# A minibinder against a DUF2779 domain-containing protein

The target was a bacterial DUF2779 domain-containing protein, or possibly one domain of it.

Target sequence: MPIDYSLTDKQWNQVEGVQENKERFDPESIKEFFESWEFPLYFFDFETVQPSVPIYDGSRPYEQLPFQYSLHILLEPDGEVEHHEFLADPSAGDPRPALVTQMLADLGTEGSIVTYFMSFETGRISELANAFPGYSRALLALNERVVDLIVPFQNHWCYKPEMNGSASIKSVLPAMTDLSYDDLEIQEGKTASETWLALAEDRYSGDAKAQMEALKNYCEMDTWAMVVLYRTLKDQVL

Starting binder, 74 residues: QLRINFTDEELERYVEEARKAFEEEYGNLGDEDFYHVATDAFRKFIDDNFPYLSEEDKEEFLVQLMEYWLRIRQ

A model of the two together, with the target as the first chain:
């Protein structure tokens, strides 16, 4: 890649990291980023299914349909963290109405909603707002509160060679912490999606109860990972 | 409505263009993470490059991209 004076800060950080294969740490940028966040912090993550043939009224082929979320709430700096979750009963039909109702209650109206790669969550929330017009204003208001924990890693404000140029949480988490997904029965979102869909289509022949627990453990890890990453970065810059 | 019938060669090119455009805006993703956003990436690509298509035709285009991409992942 040629050096170009017109590169953005993000492009410069990526070029420099690759060319020199060095650690990068910009504590002032990270600190300013976190100072823009407002408590309570709601660490939030969806799991979705994406059926090729629509299985619920009004849905379209390959539409991302949320069936689960995990939420860790940090009410104040250095406070304790509460965990909340939703996992739709696969046999109960369209998961979205119950999910929307509980999600709005759990997220309230104030504080930042912390995600990892925010376009995924904001996209799903926008789709839910379109599907459920009675909740549209409340749902779209959530998107105004969303912040993206991927940003310090995408911009290489915090970069380690062990991340191999990737800002994926699966690359960042073990480089920054002692956590990994290695001990979970379900370790990937694709597996989580297919597991729930198989249960919903009544084609799963194993221990359904054990698999529902595995789904909860995976989704919980996704939001717990964000809590741990946040605390790790916060302790280095504040 | 118009039936768009892309060859595998055309679909491969569009998938690569859509992924490249998405990753230029949001950063590089591995295949596992891209799985979760592929629909978003393809929809944005279609909207940006084929704004003149009807919504029905855009949906058919999206279906062809998704079916091609899921097939080649195996």
């Amino acid at each position: 890649m040629p050096i170009d004076y017109s590169l953005t800060d993000k492009q410069w950080n990526q070029v420099e990291g690759v060319q020199e294969n060095k650690e990068r740490f910009d504590p002032e940028s990270i600190k300013e980023f976190f100072e823009s966040w407002e408590f309570p912090l709601y660490f939030f993550d969806f799991e979705t299914v994406q059926p090729s043939v629509p299985i619920y009224d009004g849905s379209r082929p390959y539409e991302q349909l949320p069936f689960q979320y995990s939420l860790h709430i940090l009410l104040e700096p250095d406070g304790e963290v509460e965990h909340h979750e939703f996992l739709a009963d696969p046999s109960a039909g369209d998961p979205r109405p119950a999910l929307v109702t509980q999600m709005l209650a759990d997220l309230g109206t104030e504080g930042s909603i912390v995600t990892y790669f925010m376009s995924f969550e904001t996209g799903r929330i926008s789709e839910l707002a379109n599907a459920f017009p009675g909740y549209s204003r409340a749902l779209l208001a959530l998107n105004e509160r969303v912040v993206d924990l991927i940003v310090p890693f995408q911009n290489h404000w915090c970069y380690k060679p062990e991340m191999n140029g990737s800002a994926s949480i699966k690359s960042v988490l073990p480089a920054m912490t002692d956590l990994s997904y290695d001990d979970l029965e379900i370790q990937e979102g694709k597996t989580a999606s297919e597991t729930w869909l198989a249960l919903a289509e009544d084609r799963y022949s194993g221990d359904a109860k054990a698999q529902m627990e595995a789904l909860k453990n995976y989704c919980e890890m996704d939001t717990w990972a964000m809590v741990v990453l946040y605390r790790t970065l916060k302790d280095q810059v504040l | 409505q118009l039936r768009i019938n892309f060859t595998d060669e055309e679909l491969e090119r569009y998938v690569e263009e859509a992924r490249k455009a998405f990753e230029e805006e949001y950063g590089n993703l591995g295949d596992e993470d891209f799985y979760h956003v592929a629909t978003d990436a393809f929809r944005k690509f279609i909207d940006d490059n084929f704004p003149y298509l009807s919504e029905e035709d855009k949906e058919e285009f999206l279906v062809q991209l998704m079916e091609y991409w899921l097939r080649i992942r195996q």

The site combined target loops bearing Gln50, Arg60 to Gln64, Phe117 and Gly165 to Ser168 with helical positions including Phe120, Arg124, Glu127 and Ile150. The binder faced it with three helices and the loop between helices 1 and 2.

All structures and binding effects here were computed and would need confirming by experiment. Each round was compared with the template, the best design up to that point. Target residues are labelled as such below; all others are the binder's.

## Helix contacts and the connecting loop

In round 1, binding was predicted to improve if Asp33Ala/Glu67Asp was made. In helix 2, Ala33 gave up a hydrogen bond to target Ser168. In helix 3, the shorter Asp67 still lay against target Tyr62 and now hydrogen-bonded to it. Asn28 gained a backbone bond to target Ala167, while Arg43 lost its salt bridge to target Glu127. Both substitutions entered the template.

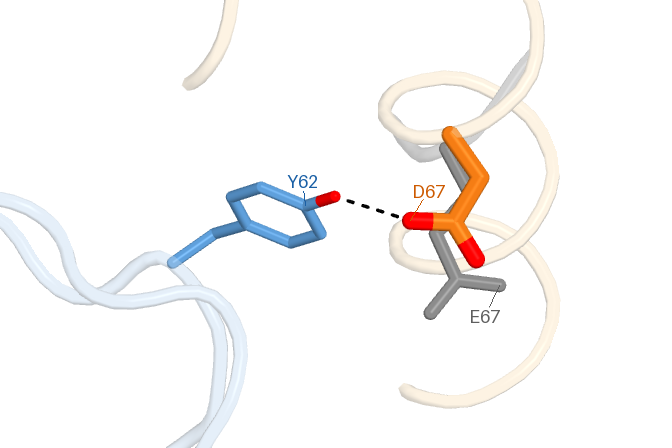
Glu67Asp beside target Tyr62, with the old side chain gray, the new one orange and the target blue. Each close-up shows one of several predicted models, with close polar atoms joined by dashes; only those that persist from model to model count as bonds in the text.

As a result of Phe22Arg/Glu32Gln in round 2, predicted affinity fell. Helix 1 lost the aromatic contact between Phe22 and target Phe117, and neutral Gln32 in helix 2 could not keep the salt bridge to target Lys170. Either loss could have mattered, and the template was unchanged.

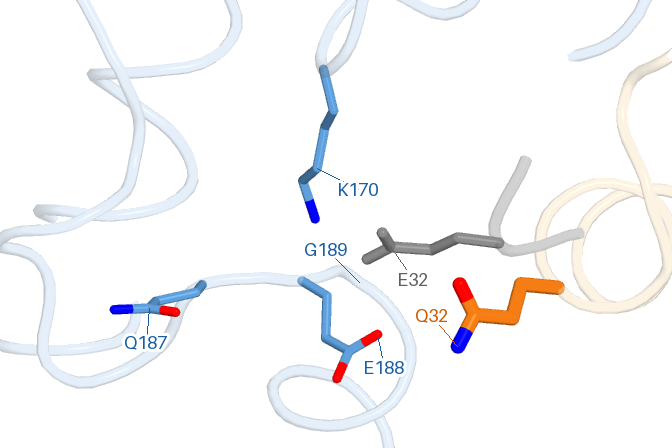
Glu32Gln with target Lys170 and Glu188.

Round 3's variant, Glu25Gln/Leu29Phe/Thr39Met, was predicted to be strongly affinity-lowering and was dropped. Loop residue Leu29 had rested on target Phe117 and Ala167, Thr39 in helix 2 had hydrogen-bonded to target Gln50, and Glu25 in helix 1 had been peripheral. The variant could not be placed reliably, leaving its contacts unknown.

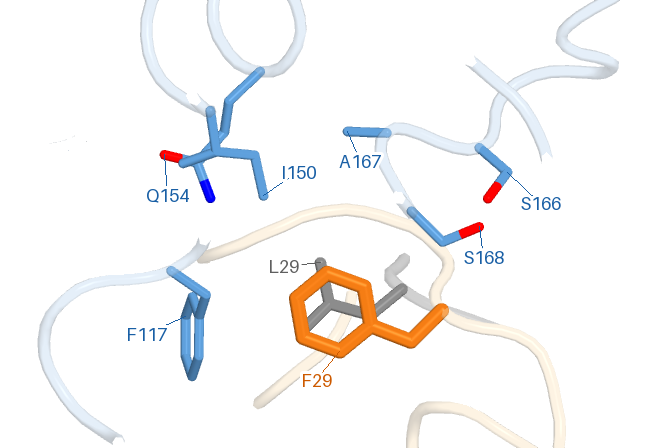
Leu29Phe with target Phe117, Ile150 and Ala167.

With Gly27Asn/Asn28Tyr/Gly30Asn/Thr39Asn in round 4, binding was expected to be poorer, so the template stood. Tyr28 reached target Phe117, Ile150 and Ser168, but its backbone bond to target Ala167 disappeared, as did Leu29's packing against target Phe117. Asn39 bonded to the backbone of target Tyr62 instead of target Gln50. Replacing the glycines may also have restricted the loop.

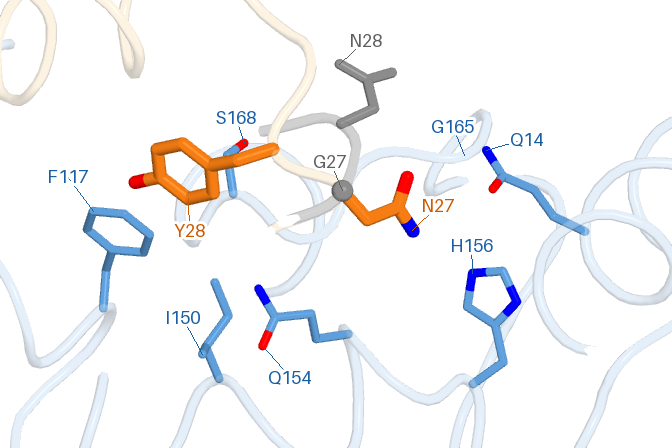
Asn28Tyr and Gly27Asn with target Phe117, Ile150, Gln154 and Ser168.

Phe22Val/Ala33Asn/Tyr35Phe/Thr39Arg cost much of the computed affinity in round 5 and was discarded. The smaller Val22 no longer reached target Phe117, though Asn33 did. Phe35 stayed against target Lys190, and Arg39 left target Gln50 for target Pro61 to Glu63. The new contacts apparently did not make up for those lost.

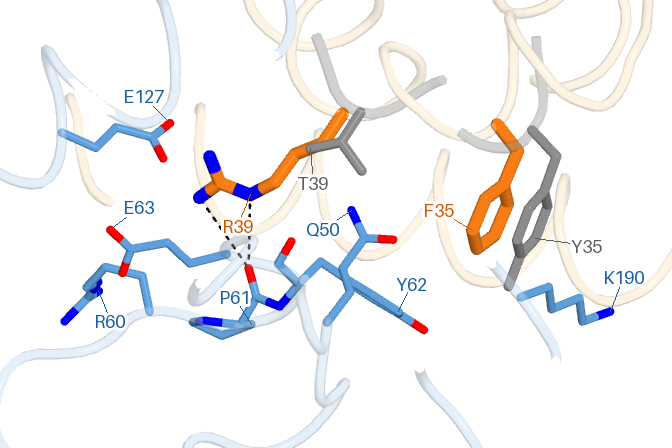
Thr39Arg and Tyr35Phe with target Gln50, Pro61, Tyr62 and Lys190.

In round 6, Asn28Ile/Leu29Tyr/His36Gly/Asp67Glu was modelled as affinity-enhancing and became the template. Ile28 settled against target Phe117, Ile150 and Ser168, a largely hydrophobic patch that plausibly suited it. Tyr29 moved to target Ser166, bonding through its backbone, and Gly27 took over the backbone bond to target Ala167. This loop arrangement may have outweighed the hydrogen bonds lost from position 36 to target Gln64 and from position 67 to target Tyr62.

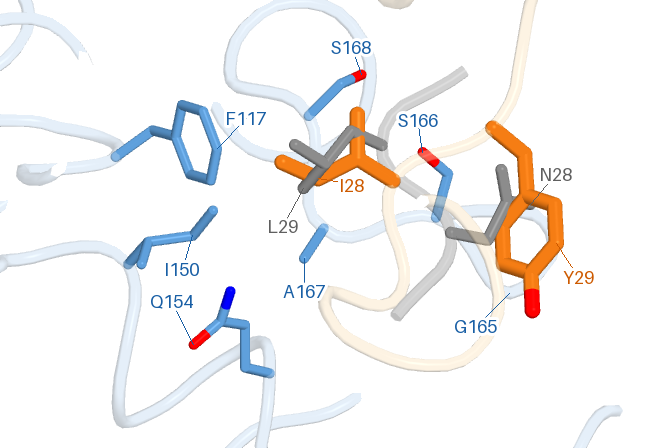
Asn28Ile and Leu29Tyr with target Phe117, Ile150 and Ser166 to Ser168.

## Helix 2 and its neighbours

In round 7, binding was expected to be comparable if Glu24Asp/Val37Glu was made, and the pair was not kept. Position 24 in helix 1 had no lasting target contact in either form. Glu37 in helix 2 lay against target Phe117 as valine had, perhaps using its methylene groups.

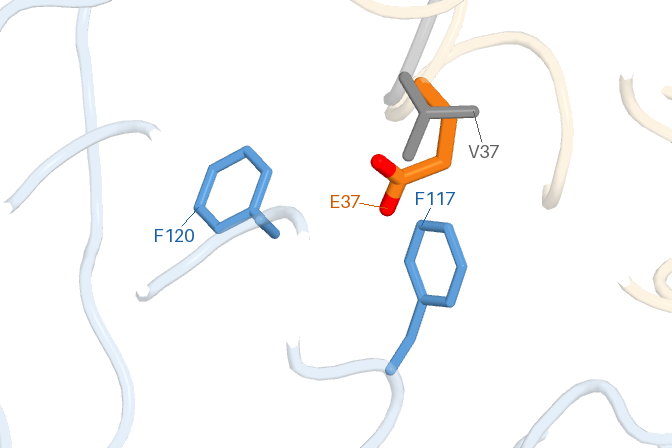
Val37Glu with target Phe117 and Phe120.

As a result of Tyr29Ala/Thr39Pro/Phe45Val in round 8, predicted affinity dropped sharply, and the template stood. Ala29 only grazed target Ser166, and Pro39 touched target Gln50 without threonine's hydrogen bond. Proline may also have distorted helix 2, while shrinking Phe45, away from the interface, may have loosened the fold.

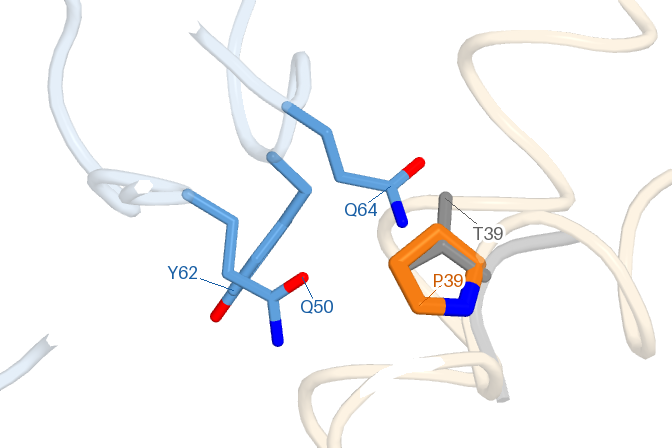
Thr39Pro with target Gln50, Tyr62 and Gln64.

Round 9's Glu23Leu/Ile28Asn/Val37Glu was computed to be affinity-lowering and was set aside. Polar Asn28 left the hydrophobic patch, the binder shifted, and the loop's bonds to target Ser166 and Ala167 broke. Leu23 in helix 1 hardly met the target and Glu37 had been tolerated before, making position 28 the likeliest cause.

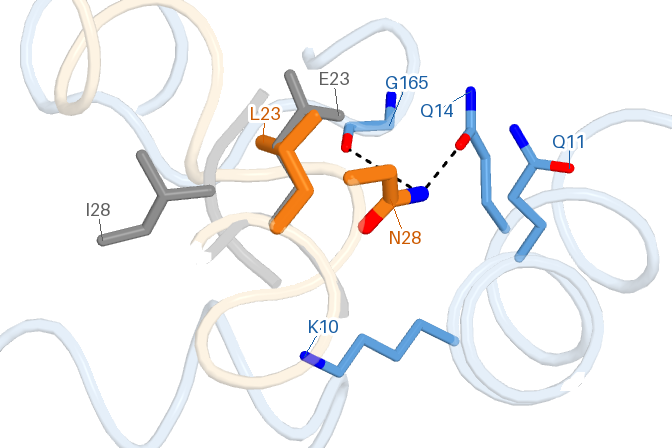
Ile28Asn and Glu23Leu near target Lys10, Gln14 and Gly165, with the old binder overlaid on the new pose.

## Helix 3 and the charged contacts

With Tyr26Lys/Glu67Gln/Leu70Ala in round 10, binding was predicted to be far poorer, and nothing was kept. Lys26 in helix 1 still met target Phe117 and Gln154, and Gln67 still met target Tyr62, but Ala70 in helix 3 fell short of that ring. Losing the leucine's contact or Tyr26's aromatic surface could explain the drop.

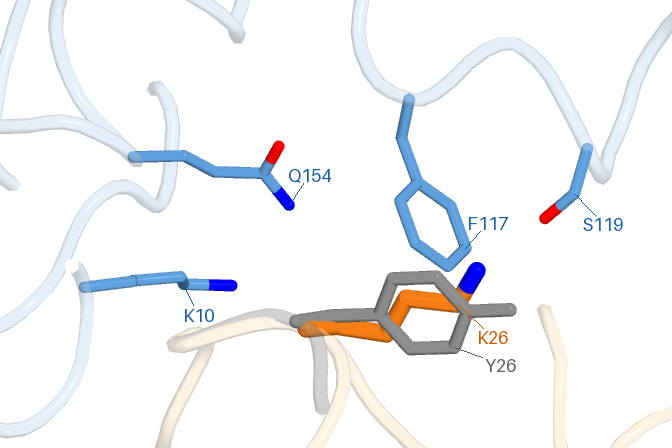
Tyr26Lys with target Lys10, Phe117 and Gln154.

In round 11, much modelled affinity was lost through Ile28Ala/Glu32Lys/Glu59Asp/Leu70Phe, which was discarded. Ala28 left the hydrophobic patch, the charge reversal at 32 removed a salt bridge to target Lys190, and Phe70 did not keep leucine's hold on target Tyr62. The binder shifted and lost its loop hydrogen bonds. Asp59's new salt bridge to target Arg60 apparently could not compensate.

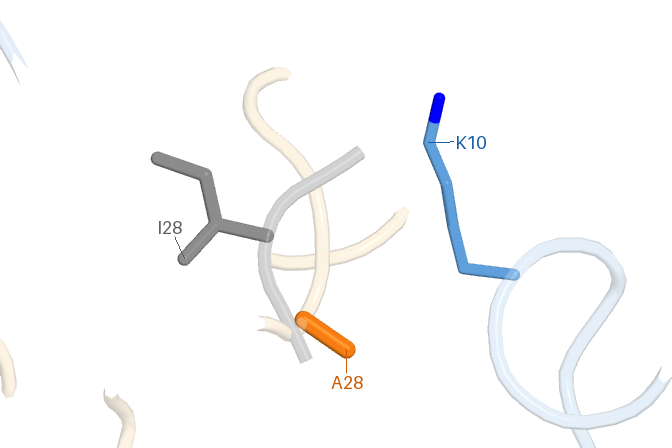
Ile28Ala with target Lys10, the old binder overlaid on the new pose.

Variant Asp40Ser/Arg43Leu, in round 12, was predicted to be strongly affinity-lowering and was not adopted. In helix 2, Asp40 had formed a salt bridge with target Arg124, whereas Arg43 had no stable target partner in this template. Losing that bridge was a plausible cause, but the new complex was too uncertain to interpret.

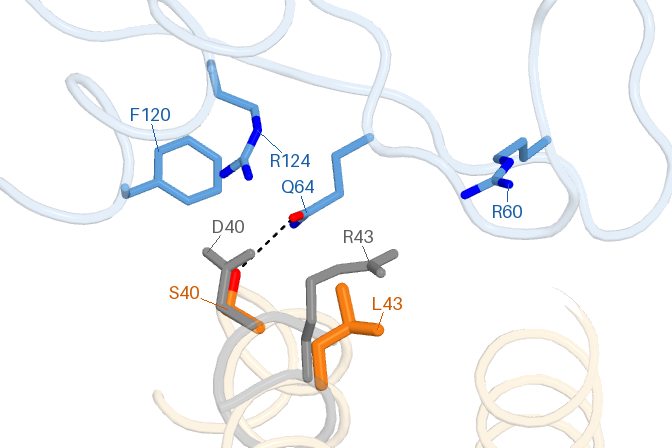
Asp40Ser and Arg43Leu with target Arg60, Gln64, Phe120 and Arg124.

In round 13, binding was expected to be better if Val37Glu/Glu59Tyr/Glu67Asp was made. Tyr59 in helix 3 kept the contact with target Arg60 and added a hydrogen bond to the backbone of target Pro61. Asp67 again bonded to target Tyr62, Glu37 stayed on target Phe117, and Arg43 regained its bridge to target Glu127. Round 7 suggested that the gain came from helix 3, though no substitution was isolated. All three entered the template.

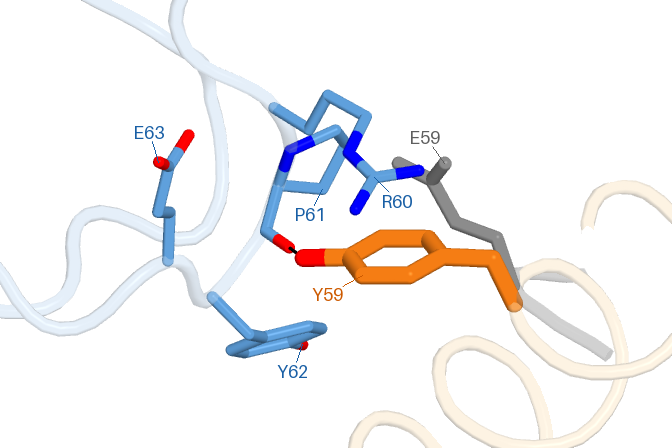
Glu59Tyr with target Arg60 to Glu63.

## The loop facing target Phe117 and Ile150

As a result of Glu24Asp/Ile28Asn in round 14, predicted affinity declined, and the template stood. Position 24 remained out of contact, while Asn28 turned away to hydrogen-bond with target Gln14. The binder shifted and Tyr29 filled the vacated patch, but the backbone bonds to target Ser166 and Ala167 were lost.

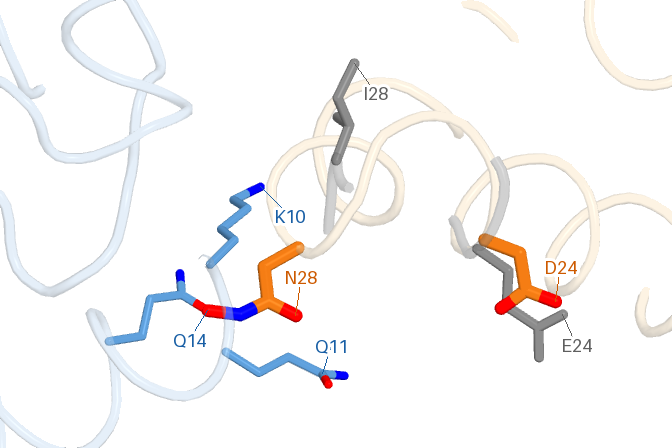
Ile28Asn and Glu24Asp near target Lys10, Gln11 and Gln14, with the old binder overlaid on the new pose.

Round 15's Arg3Thr/Ile28Asn was modelled as affinity-lowering and was dropped. Position 3, near the N-terminus, engaged the target in neither form. Asn28 hydrogen-bonded to target Gln154, His156 and Ala167, and Tyr29 moved onto the patch. These polar bonds, which compete with water, seemed a poor exchange for isoleucine's packing.

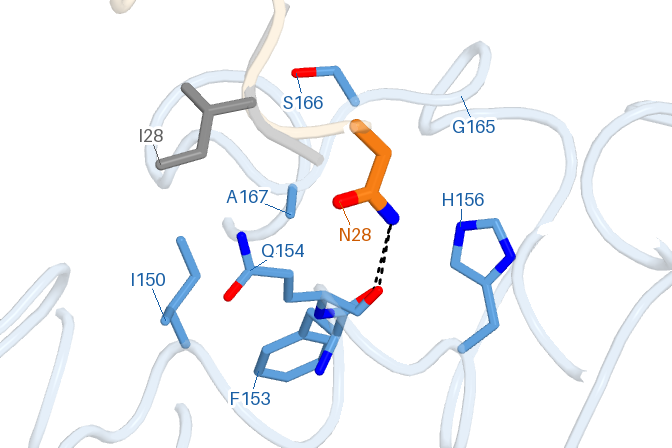
Ile28Asn with target Ile150, Gln154, His156 and Ala167.

With Ile4Val/Ile28Asn/Tyr29Leu/Thr39Ser in round 16, binding was expected to be poorer, so nothing was carried forward. Leu29 covered target Phe117 and Ile150 in place of residue 28, but Gly27 lost its bond to target Ala167. Ser39 preserved the bond to target Gln50 and position 4 stayed off the interface, which again pointed to the loop.

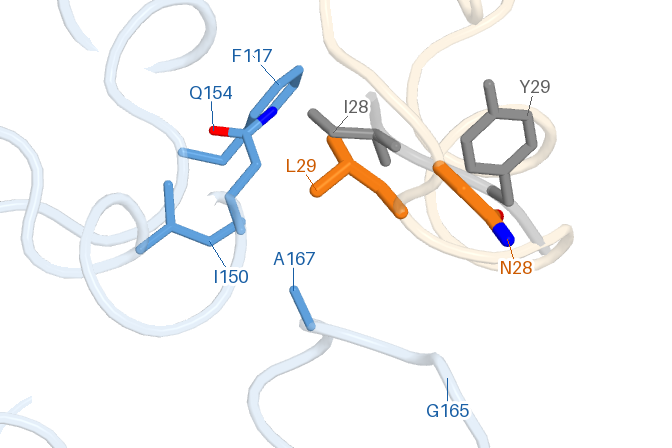
Tyr29Leu and Ile28Asn near target Phe117, Ile150 and Ala167, with the old binder overlaid on the new pose.

In round 17, Ile28Asn/Thr39Pro/Asp47Ala brought a large loss of computed affinity and was discarded. Asn28 merely brushed target Ser166, Pro39 lacked the bond to target Gln50, and Asp40 lost its bond to target Gln64. Position 47 in helix 2 lay outside the interface. Strain from a helical proline may have compounded the loop's losses.

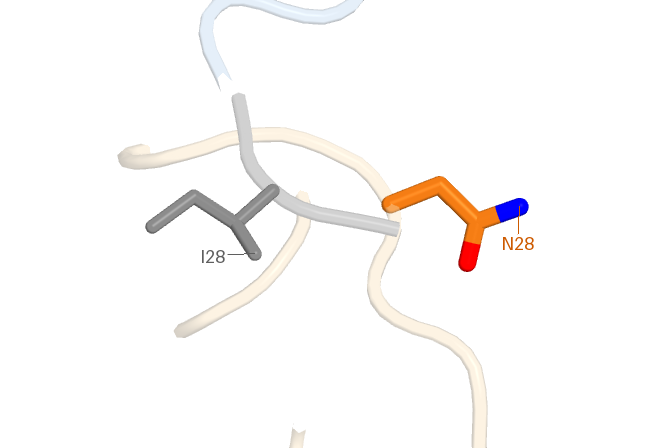
Ile28Asn, with the old binder overlaid on the new pose.

## The interface as a whole

The best design came from round 13 and was predicted to bind far better than the start. It carried Asn28Ile/Leu29Tyr/Asp33Ala/His36Gly/Val37Glu/Glu59Tyr/Glu67Asp.

Final sequence: QLRINFTDEELERYVEEARKAFEEEYGIYGDEAFYGEATDAFRKFIDDNFPYLSEEDKYEFLVQLMDYWLRIRQ

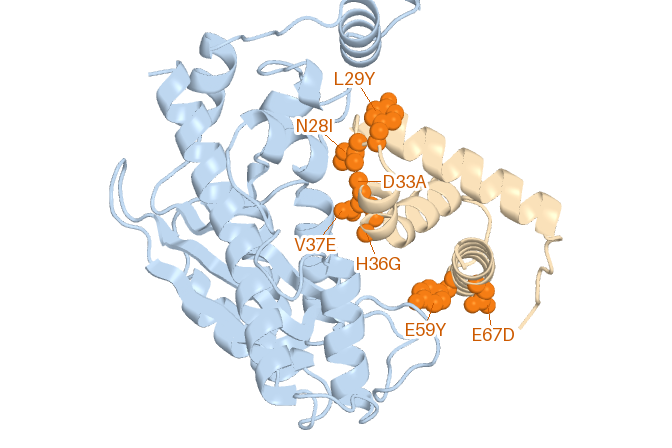
The final complex, with the target pale blue, the binder pale orange and side chains that differ from the start as orange spheres.

Because substitutions always came in groups, preferences at single positions were inferences. Around target Phe117, the predictions favored aromatic Phe22 and Tyr26 and a branched hydrophobic Ile28, with the backbones of Gly27 and Tyr29 bonded to target Ala167 and Ser166. On helix 2, they favored a small hydroxyl-bearing Thr39 for target Gln50, acidic Asp40 for target Arg124 and basic Arg43 for target Glu127, while position 37 accepted valine or glutamate. On helix 3, they favored Tyr59 against target Arg60 and Pro61, with a short Asp67 and aliphatic Leu70 at target Tyr62.

The predictions disfavored variants that replaced Ile28 with asparagine or alanine, put proline or larger residues at 39, or removed Phe22, Tyr26, Asp40 or Leu70, even where new polar contacts formed elsewhere.